# Nanobody design against an alanine N-acetyltransferase

The target is ribosomal-protein-alanine N-acetyltransferase from Insolitispirillum peregrinum, possibly one domain of it: MAGNFVPMSPMTDADQTPDQTIATTAHAPLLAAIHGEAFADPWDSAAFVALLNDPTNSALLFAQDGEPVGFILCRLVLDEAEIITIATRPCCQRQGWGRRMITSMTASLRAGGAATLFLEVADDNSAAQALYEQGGFQTVGRRKGYYPPHHAGERARDALVMSLAL

The starting binder is a nanobody (VHH): EVQLVESGGGTVQPGGSLRLSCEVSGTISSSRVMGWDRQAPGKQRELVATIFSSGNTYYADSVKGRFAISRDKDKNTVYLEMNNLKPEDTAVYYCDVYYYDRRSGEILRSWGQGTQVTVSS

Backbone model:
Amino acid sequence: MAGNFVPMSPMTDADQTPDQTIATTAHAPLLAAIHGEAFADPWDSAAFVALLNDPTNSALLFAQDGEPVGFILCRLVLDEAEIITIATRPCCQRQGWGRRMITSMTASLRAGGAATLFLEVADDNSAAQALYEQGGFQTVGRRKGYYPPHHAGERARDALVMSLAL
Amino acid sequence: EVQLVESGGGTVQPGGSLRLSCEVSGTISSSRVMGWDRQAPGKQRELVATIFSSGNTYYADSVKGRFAISRDKDKNTVYLEMNNLKPEDTAVYYCDVYYYDRRSGEILRSWGQGTQVTVSS
């Protein structure tokens, strides 16, 4: 199950600032483990080391009651930001964490000078698209054949490019 | 303040087995993520296995089906059972823990000095 985003009704405490950590390369193995729980084709720890060593990249790691729940990793170049990856642990999905993580990262990106936040999402991932649209993202493009197919023998899937004005 | 002591490394022939253990001491939260990573000569350090407080586990593809991580809740000890060992498993194996620090509100990482595993015929 590729489940870093699942729509959920917000809890009444969803407005509270969650516990968050600015992730460094010391966290790379934990990010890889979270990514591995959430994605069928996860990235390894070395990939996260490389991403976190790039000064244009930043990641926030989130916790509830001392337990890691997920993370979001973004790139900011000049005034354009993009979500590189976002993952919510399966045990914590359907609790609004995707929206919370985007909200927290958006605040950080604004402080860093971002004017626009971009993401790509598979055109067949309607749940993630709806979540992004509820967060104010709008579709601004499409990349043909961007994602590998779900099963061997199927066609590659398109990515929708969505953006949010910050 | 957090100390990790690995043991159980050694030299073994291909196809053999080893069990690593790591005792974590010091004051840390009950909510913790424990695991093992390794570094082979000339390679980057890589994740091997993780066990979350819930008991959920994650394994690197290279060790799935051969390695098993477990934990003794009463003693703060994490284990790595390594079966069907291959020459490519030769590495220094590091125990690590991620724990919540109440003063900073952050997740911190600590790791041990490592234990050598050598697989050679």
């Amino acid at each position: 199950m590729a489940g870093n985003f699942v729509p959920m009704s917000p809890m009444t405490d969803a407005d509270q600032t969650p516990d968050q950590t600015i992730a460094t390369t010391a966290h790379a193995p934990l990010l890889a483990a979270i990514h591995g729980e959430a994605f069928a084709d996860p990235w390894d720890s070395a990939a996260f080391v490389a991403l976190l060593n790039d000064p244009t990249n930043s990641a926030l790691l989130f916790a509830q009651d001392g337990e890691p729940v997920g993370f979001i990793l973004c790139r900011l170049v000049l005034d354009e930001a993009e979500i590189i990856t976002i993952a919510t642990r399966p045990c914590c999905q359907r609790q609004g964490w995707g929206r919370r993580m985007i909200t927290s990262m958006t605040a950080s990106l604004r402080a860093g000078g971002a004017a626009t936040l971009f993401l790509e999402v598979a055109d067949d991932n309607s749940a993630a698209q709806a979540l992004y649209e509820q967060g104010g993202f709008q579709t601004v493009g499409r990349r043909k054949g961007y994602y590998p197919p779900h099963h061997a023998g199927e066609r590659a899937r398109d990515a929708l490019v969505m953006s949010l004005a910050l | 303040e957090v100390q990790l002591v690995e043991s159980g490394g050694g030299t073994v022939q291909p196809g053999g087995s080893l069990r690593l253990s790591c005792e974590v001491s010091g004051t840390i939260s009950s909510s913790r993520v424990m695991g093992w990573d390794r570094q082979a000569p000339g390679k980057q350090r890589e994740l091997v296995a993780t066990i979350f407080s819930s008991g959920n586990t994650y394994y690197a593809d290279s060790v799935k089906g051969r390695f098993a991580i477990s934990r003794d809740k009463d003693k703060n000890t994490v284990y790595l059972e390594m079966n069907n060992l291959k020459p490519e498993d030769t590495a220094v194996y590091y125990c690590d823990v991620y724990y919540y620090d109440r003063r900073s509100g952050e997740i911190l990482r600590s790791w041990g000095q490592g234990t050598q595993v050598t697989v050679s015929s």

The site on the target combines a helical stretch from Ala26 to Glu37, strand residues such as Thr21, Leu61, Ala63, Glu67 and Pro68, and loop residues including Asp19, Asp65, Gly66 and Arg89. Numbering is sequential along each chain and follows no antibody scheme.

All structures and binding effects described here are computed, not measured. Each design is compared with its parent, the best design up to that point.

## 1. Tyr58Arg

With Tyr58Arg in CDR2, the nanobody is expected to be a much weaker binder. The parent's tyrosine lies against target Ala33 and Gly36, whereas the mutant cannot be placed reliably. Such small residues leave a flat patch of helix, which probably suits a ring better than a flexible, charged chain.

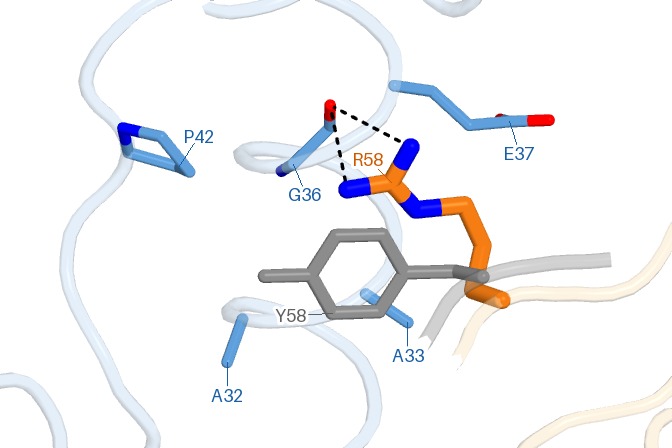
Tyr58Arg near target Ala33 and Gly36, with the old side chain gray, the new one orange and target residues blue. Throughout, dashed lines are the polar contacts of just the one model drawn; the text goes by what most predictions agree on, which may be fewer bonds.

## 2. Tyr100Trp

Tyr100Trp in CDR3 leaves the ranking about level, so the parent stays. Tyrosine hydrogen-bonds to target Asp19 and rests against Gly66, while tryptophan only grazes Gly66. Elsewhere, binder Ser53 gains a backbone hydrogen bond to target Glu67, and binder Phe52, Tyr98 and Ile107 each lose a contact. The bond to Asp19 appears dispensable.

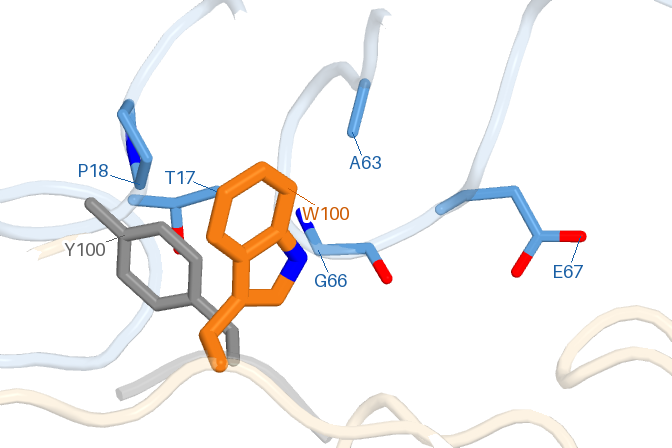
Tyr100Trp near target Ala63, Gly66 and Glu67, with the old binder laid onto the new pose.

## 3. Arg32Val and Tyr58Arg

Combining Arg32Val in CDR1 with Tyr58Arg gives a design that ranks lower. Val32 contacts target Glu67 and Pro68, where arginine only brushed Glu67. Arg58 still covers target Ala33 and Gly36, but binder Ser31 loses its hydrogen bond to the target's Asp65 backbone. The drop is smaller than with Tyr58Arg alone, so valine may partly compensate. Neither mutation is kept.

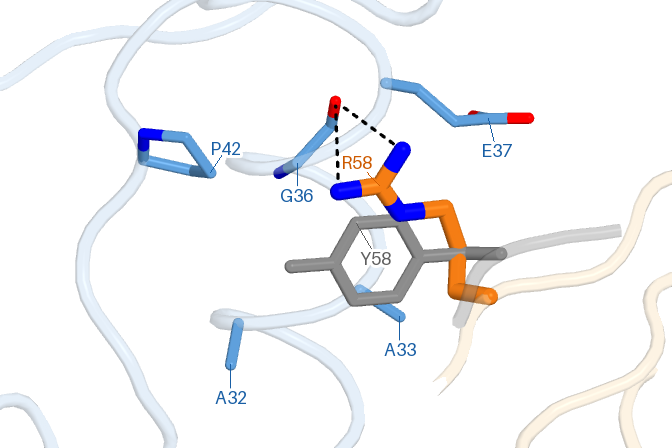
Tyr58Arg beside target Ala32, Ala33, Gly36 and Glu37.

## 4. Ser53Arg and Ile107Gln

Ser53Arg in CDR2 with Ile107Gln in CDR3 ranks far lower, and its binding mode is uncertain. In the parent, Ser53 hydrogen-bonds to target Glu67. Ile107 sits against target Leu61, Ala63 and Pro68 while its backbone bonds to Thr21 and His27. A polar amide in that hydrophobic patch could be costly, as could arginine's bulk, but the two effects cannot be separated.

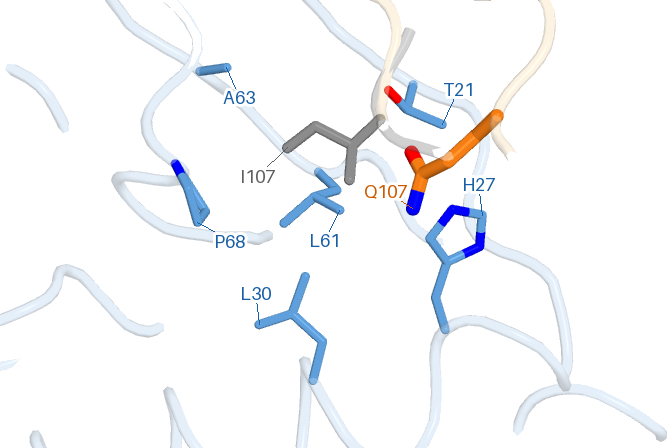
Ile107Gln near target Leu61, Ala63 and Pro68, with the variant laid onto the parent's pose.

## 5. Tyr98Met

The CDR3 mutant Tyr98Met is expected to be a far weaker binder. Tyrosine leans on target Leu30 and hydrogen-bonds to the backbone of Ala26 and Leu30; no dependable complex emerges with methionine. The new side chain is hydrophobic but has neither ring nor hydroxyl, and either loss may matter.

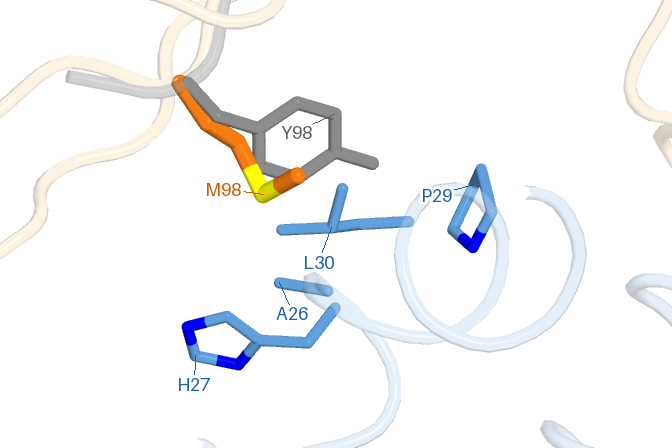
Tyr98Met near target Ala26, His27 and Leu30, with the variant laid onto the parent's pose.

## 6. Tyr58Ser

Tyr58Ser ranks far below the parent, with no trustworthy placement on the target. Serine retains a hydroxyl but is probably too short to cover target Ala33 and Gly36. Together with the arginine results, this suggests that the aromatic ring is what this patch favors.

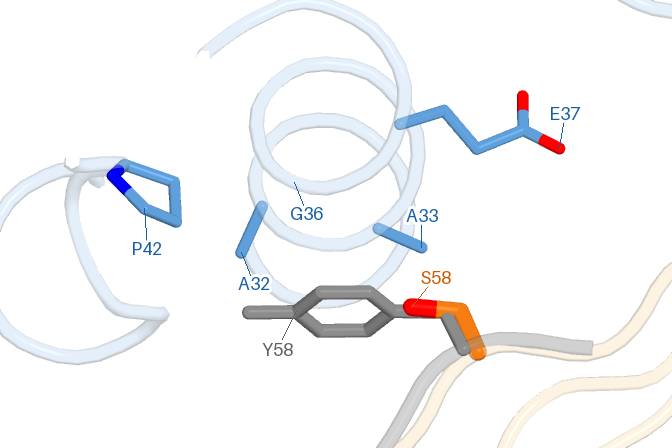
Tyr58Ser beside target Ala32, Ala33, Gly36 and Glu37.

## 7. Ser31Gly and Ile107Val

Ser31Gly in CDR1, paired with Ile107Val, makes for an expected weaker binder. Gly31 loses the hydrogen bond to target Asp65 and only skims Gly66 and Glu67. Val107 keeps its backbone bonds and its contact with target Leu61, but no longer reaches Ala63 or Pro68. Binder Val33 picks up target Leu30, evidently without making up the difference. Both mutations trim the interface, and either could be responsible.

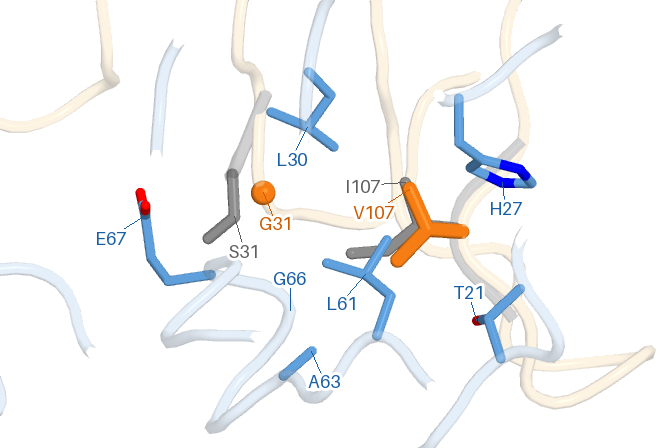
Ile107Val and Ser31Gly near target Leu61, Ala63, Gly66 and Glu67.

## 8. Tyr100Lys and Arg109Phe

The CDR3 pair Tyr100Lys and Arg109Phe ranks much lower and yields no credible complex. Lysine removes the ring that lay against target Asp19 and Gly66. Phenylalanine cannot supply a side-chain hydrogen bond in place of Arg109, which bonds to the target's Ala26 backbone and contacts Pro29. Which loss matters more is unresolved.

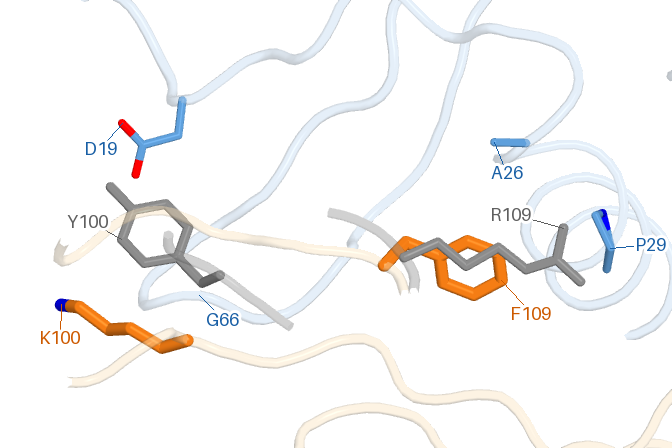
Arg109Phe and Tyr100Lys near target Asp19, Ala26, Pro29 and Gly66, with the variant laid onto the parent's pose.

## 9. Glu106Thr

Glu106Thr in CDR3 is expected to be a stronger binder and becomes the parent. Both side chains rest against target Thr21, so the contacts do not explain the gain. Threonine may favor an extended backbone beside the target strand, and it removes a negative charge in the region of target Asp19.

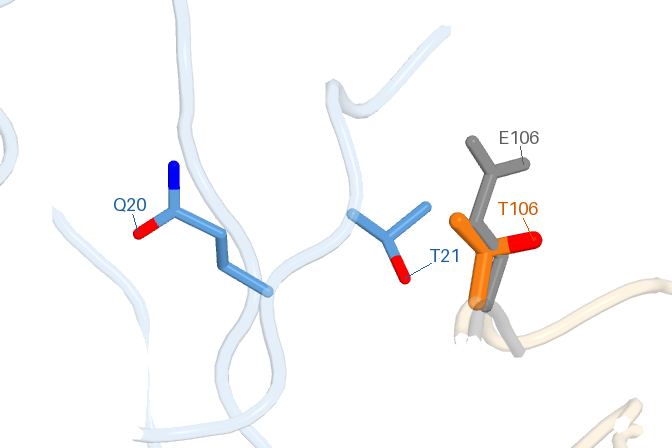
Glu106Thr beside target Gln20 and Thr21.

## 10. Tyr100Trp and Arg109Lys

Adding Tyr100Trp and Arg109Lys together gives a design that ranks higher, and both are carried forward. Trp100 gives up the hydrogen bond to target Asp19 but spreads over Asp19, Ala63 and Gly66. Lys109 preserves the bond to the target's Ala26 backbone while letting go of Pro29, and binder Tyr98 gains contact with target His27.

Tryptophan alone made no clear difference in design 2, on a parent without Thr106. The gain could therefore come from lysine or from the combination.

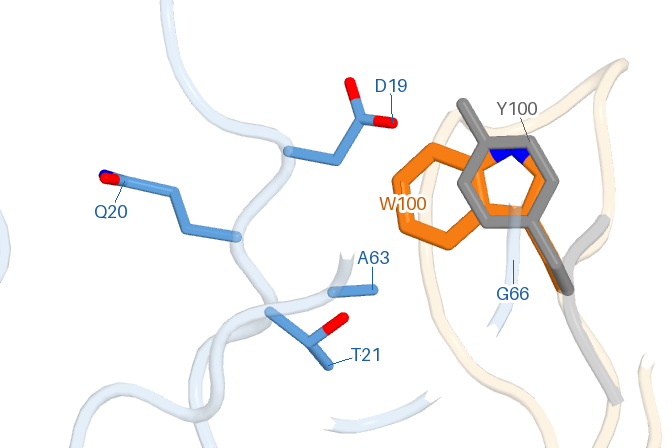
Tyr100Trp near target Asp19, Ala63 and Gly66.

## 11. Ser31Lys

Ser31Lys is expected to bind about as well as the parent and is not adopted. Serine hydrogen-bonds to the target's Asp65 backbone and contacts Gly66. Lysine makes only glancing contact with these and with Glu67, forming no salt bridge. The serine bond seems to matter little, which hints that Ile107Val contributed to the drop in design 7.

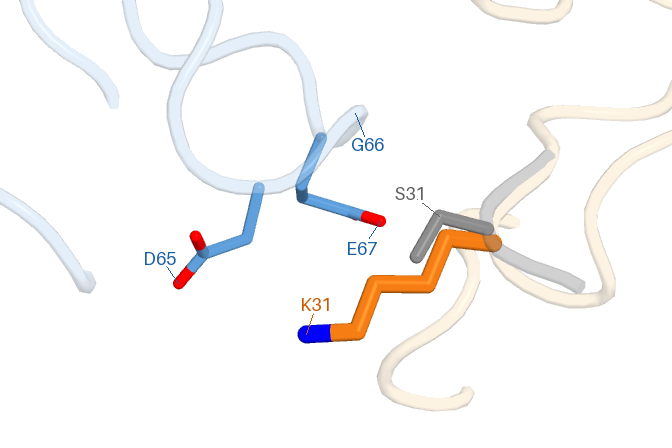
Ser31Lys near target Asp65, Gly66 and Glu67.

## 12. Phe52Val and Ile107Leu

With Phe52Val in CDR2 and Ile107Leu, the design falls far lower in rank and cannot be positioned with confidence. The parent's Phe52 contacts target Ala33, Ile34, Glu37 and Arg89, a span that valine is unlikely to fill. Leucine shifts the branch point of the side chain facing target Leu61 and Pro68. Either change might spoil the fit.

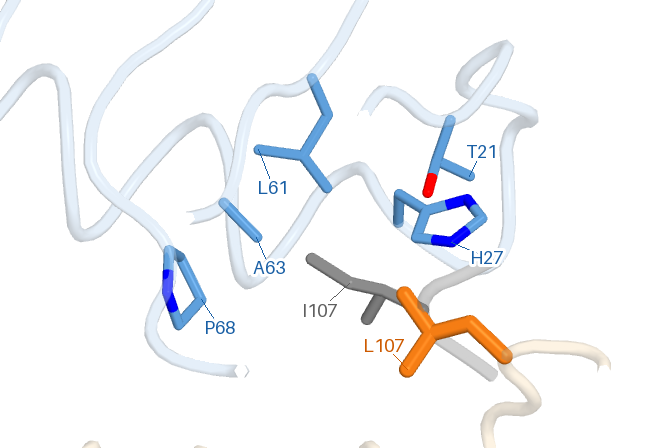
Ile107Leu near target Leu61, Ala63 and Pro68, with the variant laid onto the parent's pose.

## 13. Phe52Tyr

A much weaker binder is expected from Phe52Tyr, and the mutant has no reliable pose. The mutation adds only a hydroxyl to the ring lodged among target Ala33, Ile34, Glu37 and Arg89. That group may be crowded, or buried without a suitable partner.

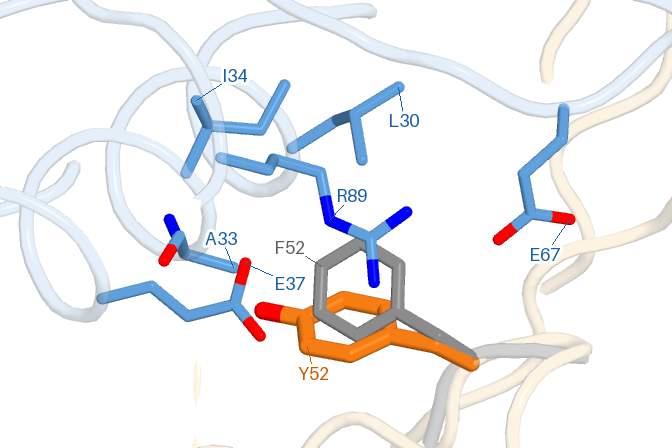
Phe52Tyr near target Ala33, Ile34, Glu37 and Arg89, with the variant laid onto the parent's pose.

## 14. Ser54Asp

Ser54Asp in CDR2 ranks higher and is carried forward. Serine makes only marginal contact with target Glu67 and Arg89, whereas aspartate forms a salt bridge with Arg89. This charge pairing, beside the binder's Phe52, is the likely source of the gain.

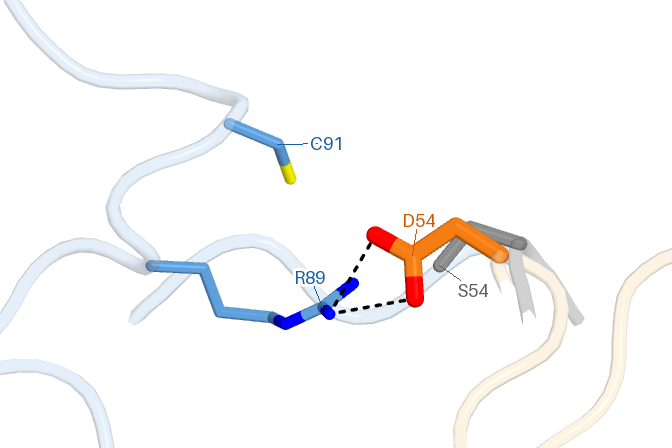
Ser54Asp near target Arg89 and Cys91.

## 15. Tyr98His

Tyr98His ranks far lower, so tyrosine stays. Like tyrosine, histidine hydrogen-bonds to the target's Ala26 backbone and contacts His27 and Leu30, leaving the drop unexplained by contacts. As methionine also fares poorly, the position may need tyrosine's combination of size, ring and hydroxyl.

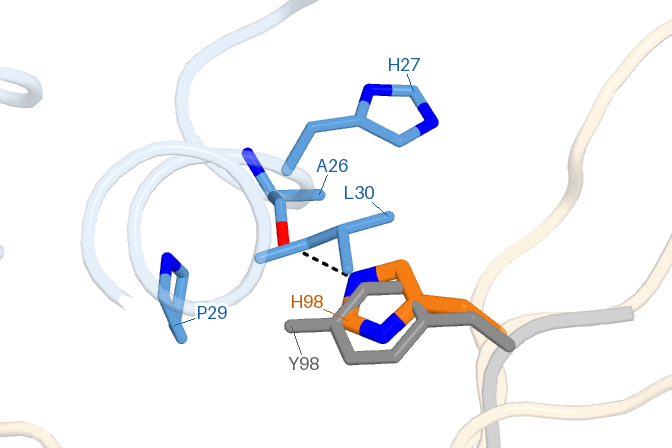
Tyr98His beside target Ala26, His27, Pro29 and Leu30.

## The best design

Design 14 is the best overall, carrying Ser54Asp, Tyr100Trp, Glu106Thr and Arg109Lys. It ranks far higher than the starting nanobody, and its interface is predicted with confidence.

Final sequence: EVQLVESGGGTVQPGGSLRLSCEVSGTISSSRVMGWDRQAPGKQRELVATIFSDGNTYYADSVKGRFAISRDKDKNTVYLEMNNLKPEDTAVYYCDVYYWDRRSGTILKSWGQGTQVTVSS

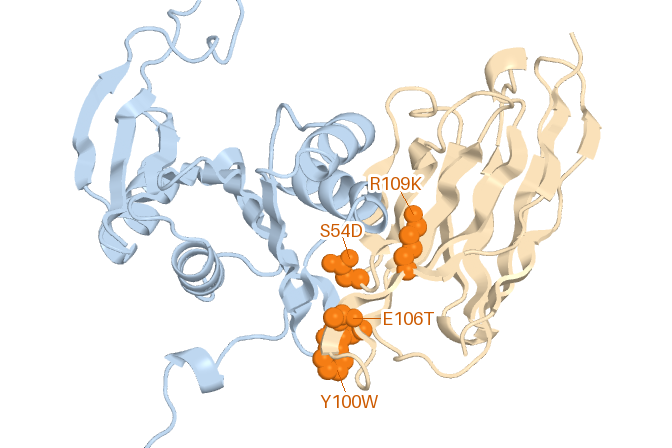
The final complex, with the target pale blue, the binder pale orange and side chains that differ from the start as orange spheres.

## What the target wants

The predictions favor three aromatic binder residues along the target's helical stretch: Phe52 against Ala33 and Ile34, Tyr58 over Ala33 and Gly36, and Tyr98 against His27 and Leu30. Binder Ile107 appears to anchor the neighboring hydrophobic patch of target Leu61, Ala63 and Pro68, although it is only ever mutated alongside another residue.

Around this core, they favor binder Asp54 opposite target Arg89 and binder Thr106 against target Thr21. Trp100 and Lys109 are favored as a pair, providing a broad ring over target Gly66 and a hydrogen-bond donor for the Ala26 backbone. Binder position 31 tolerates serine or lysine.

The predictions argue against removing the rings at binder positions 58 and 98, and against even conservative swaps such as Phe52Tyr and Tyr98His. Shrinking or reshaping Ile107, or making it polar, also looks risky.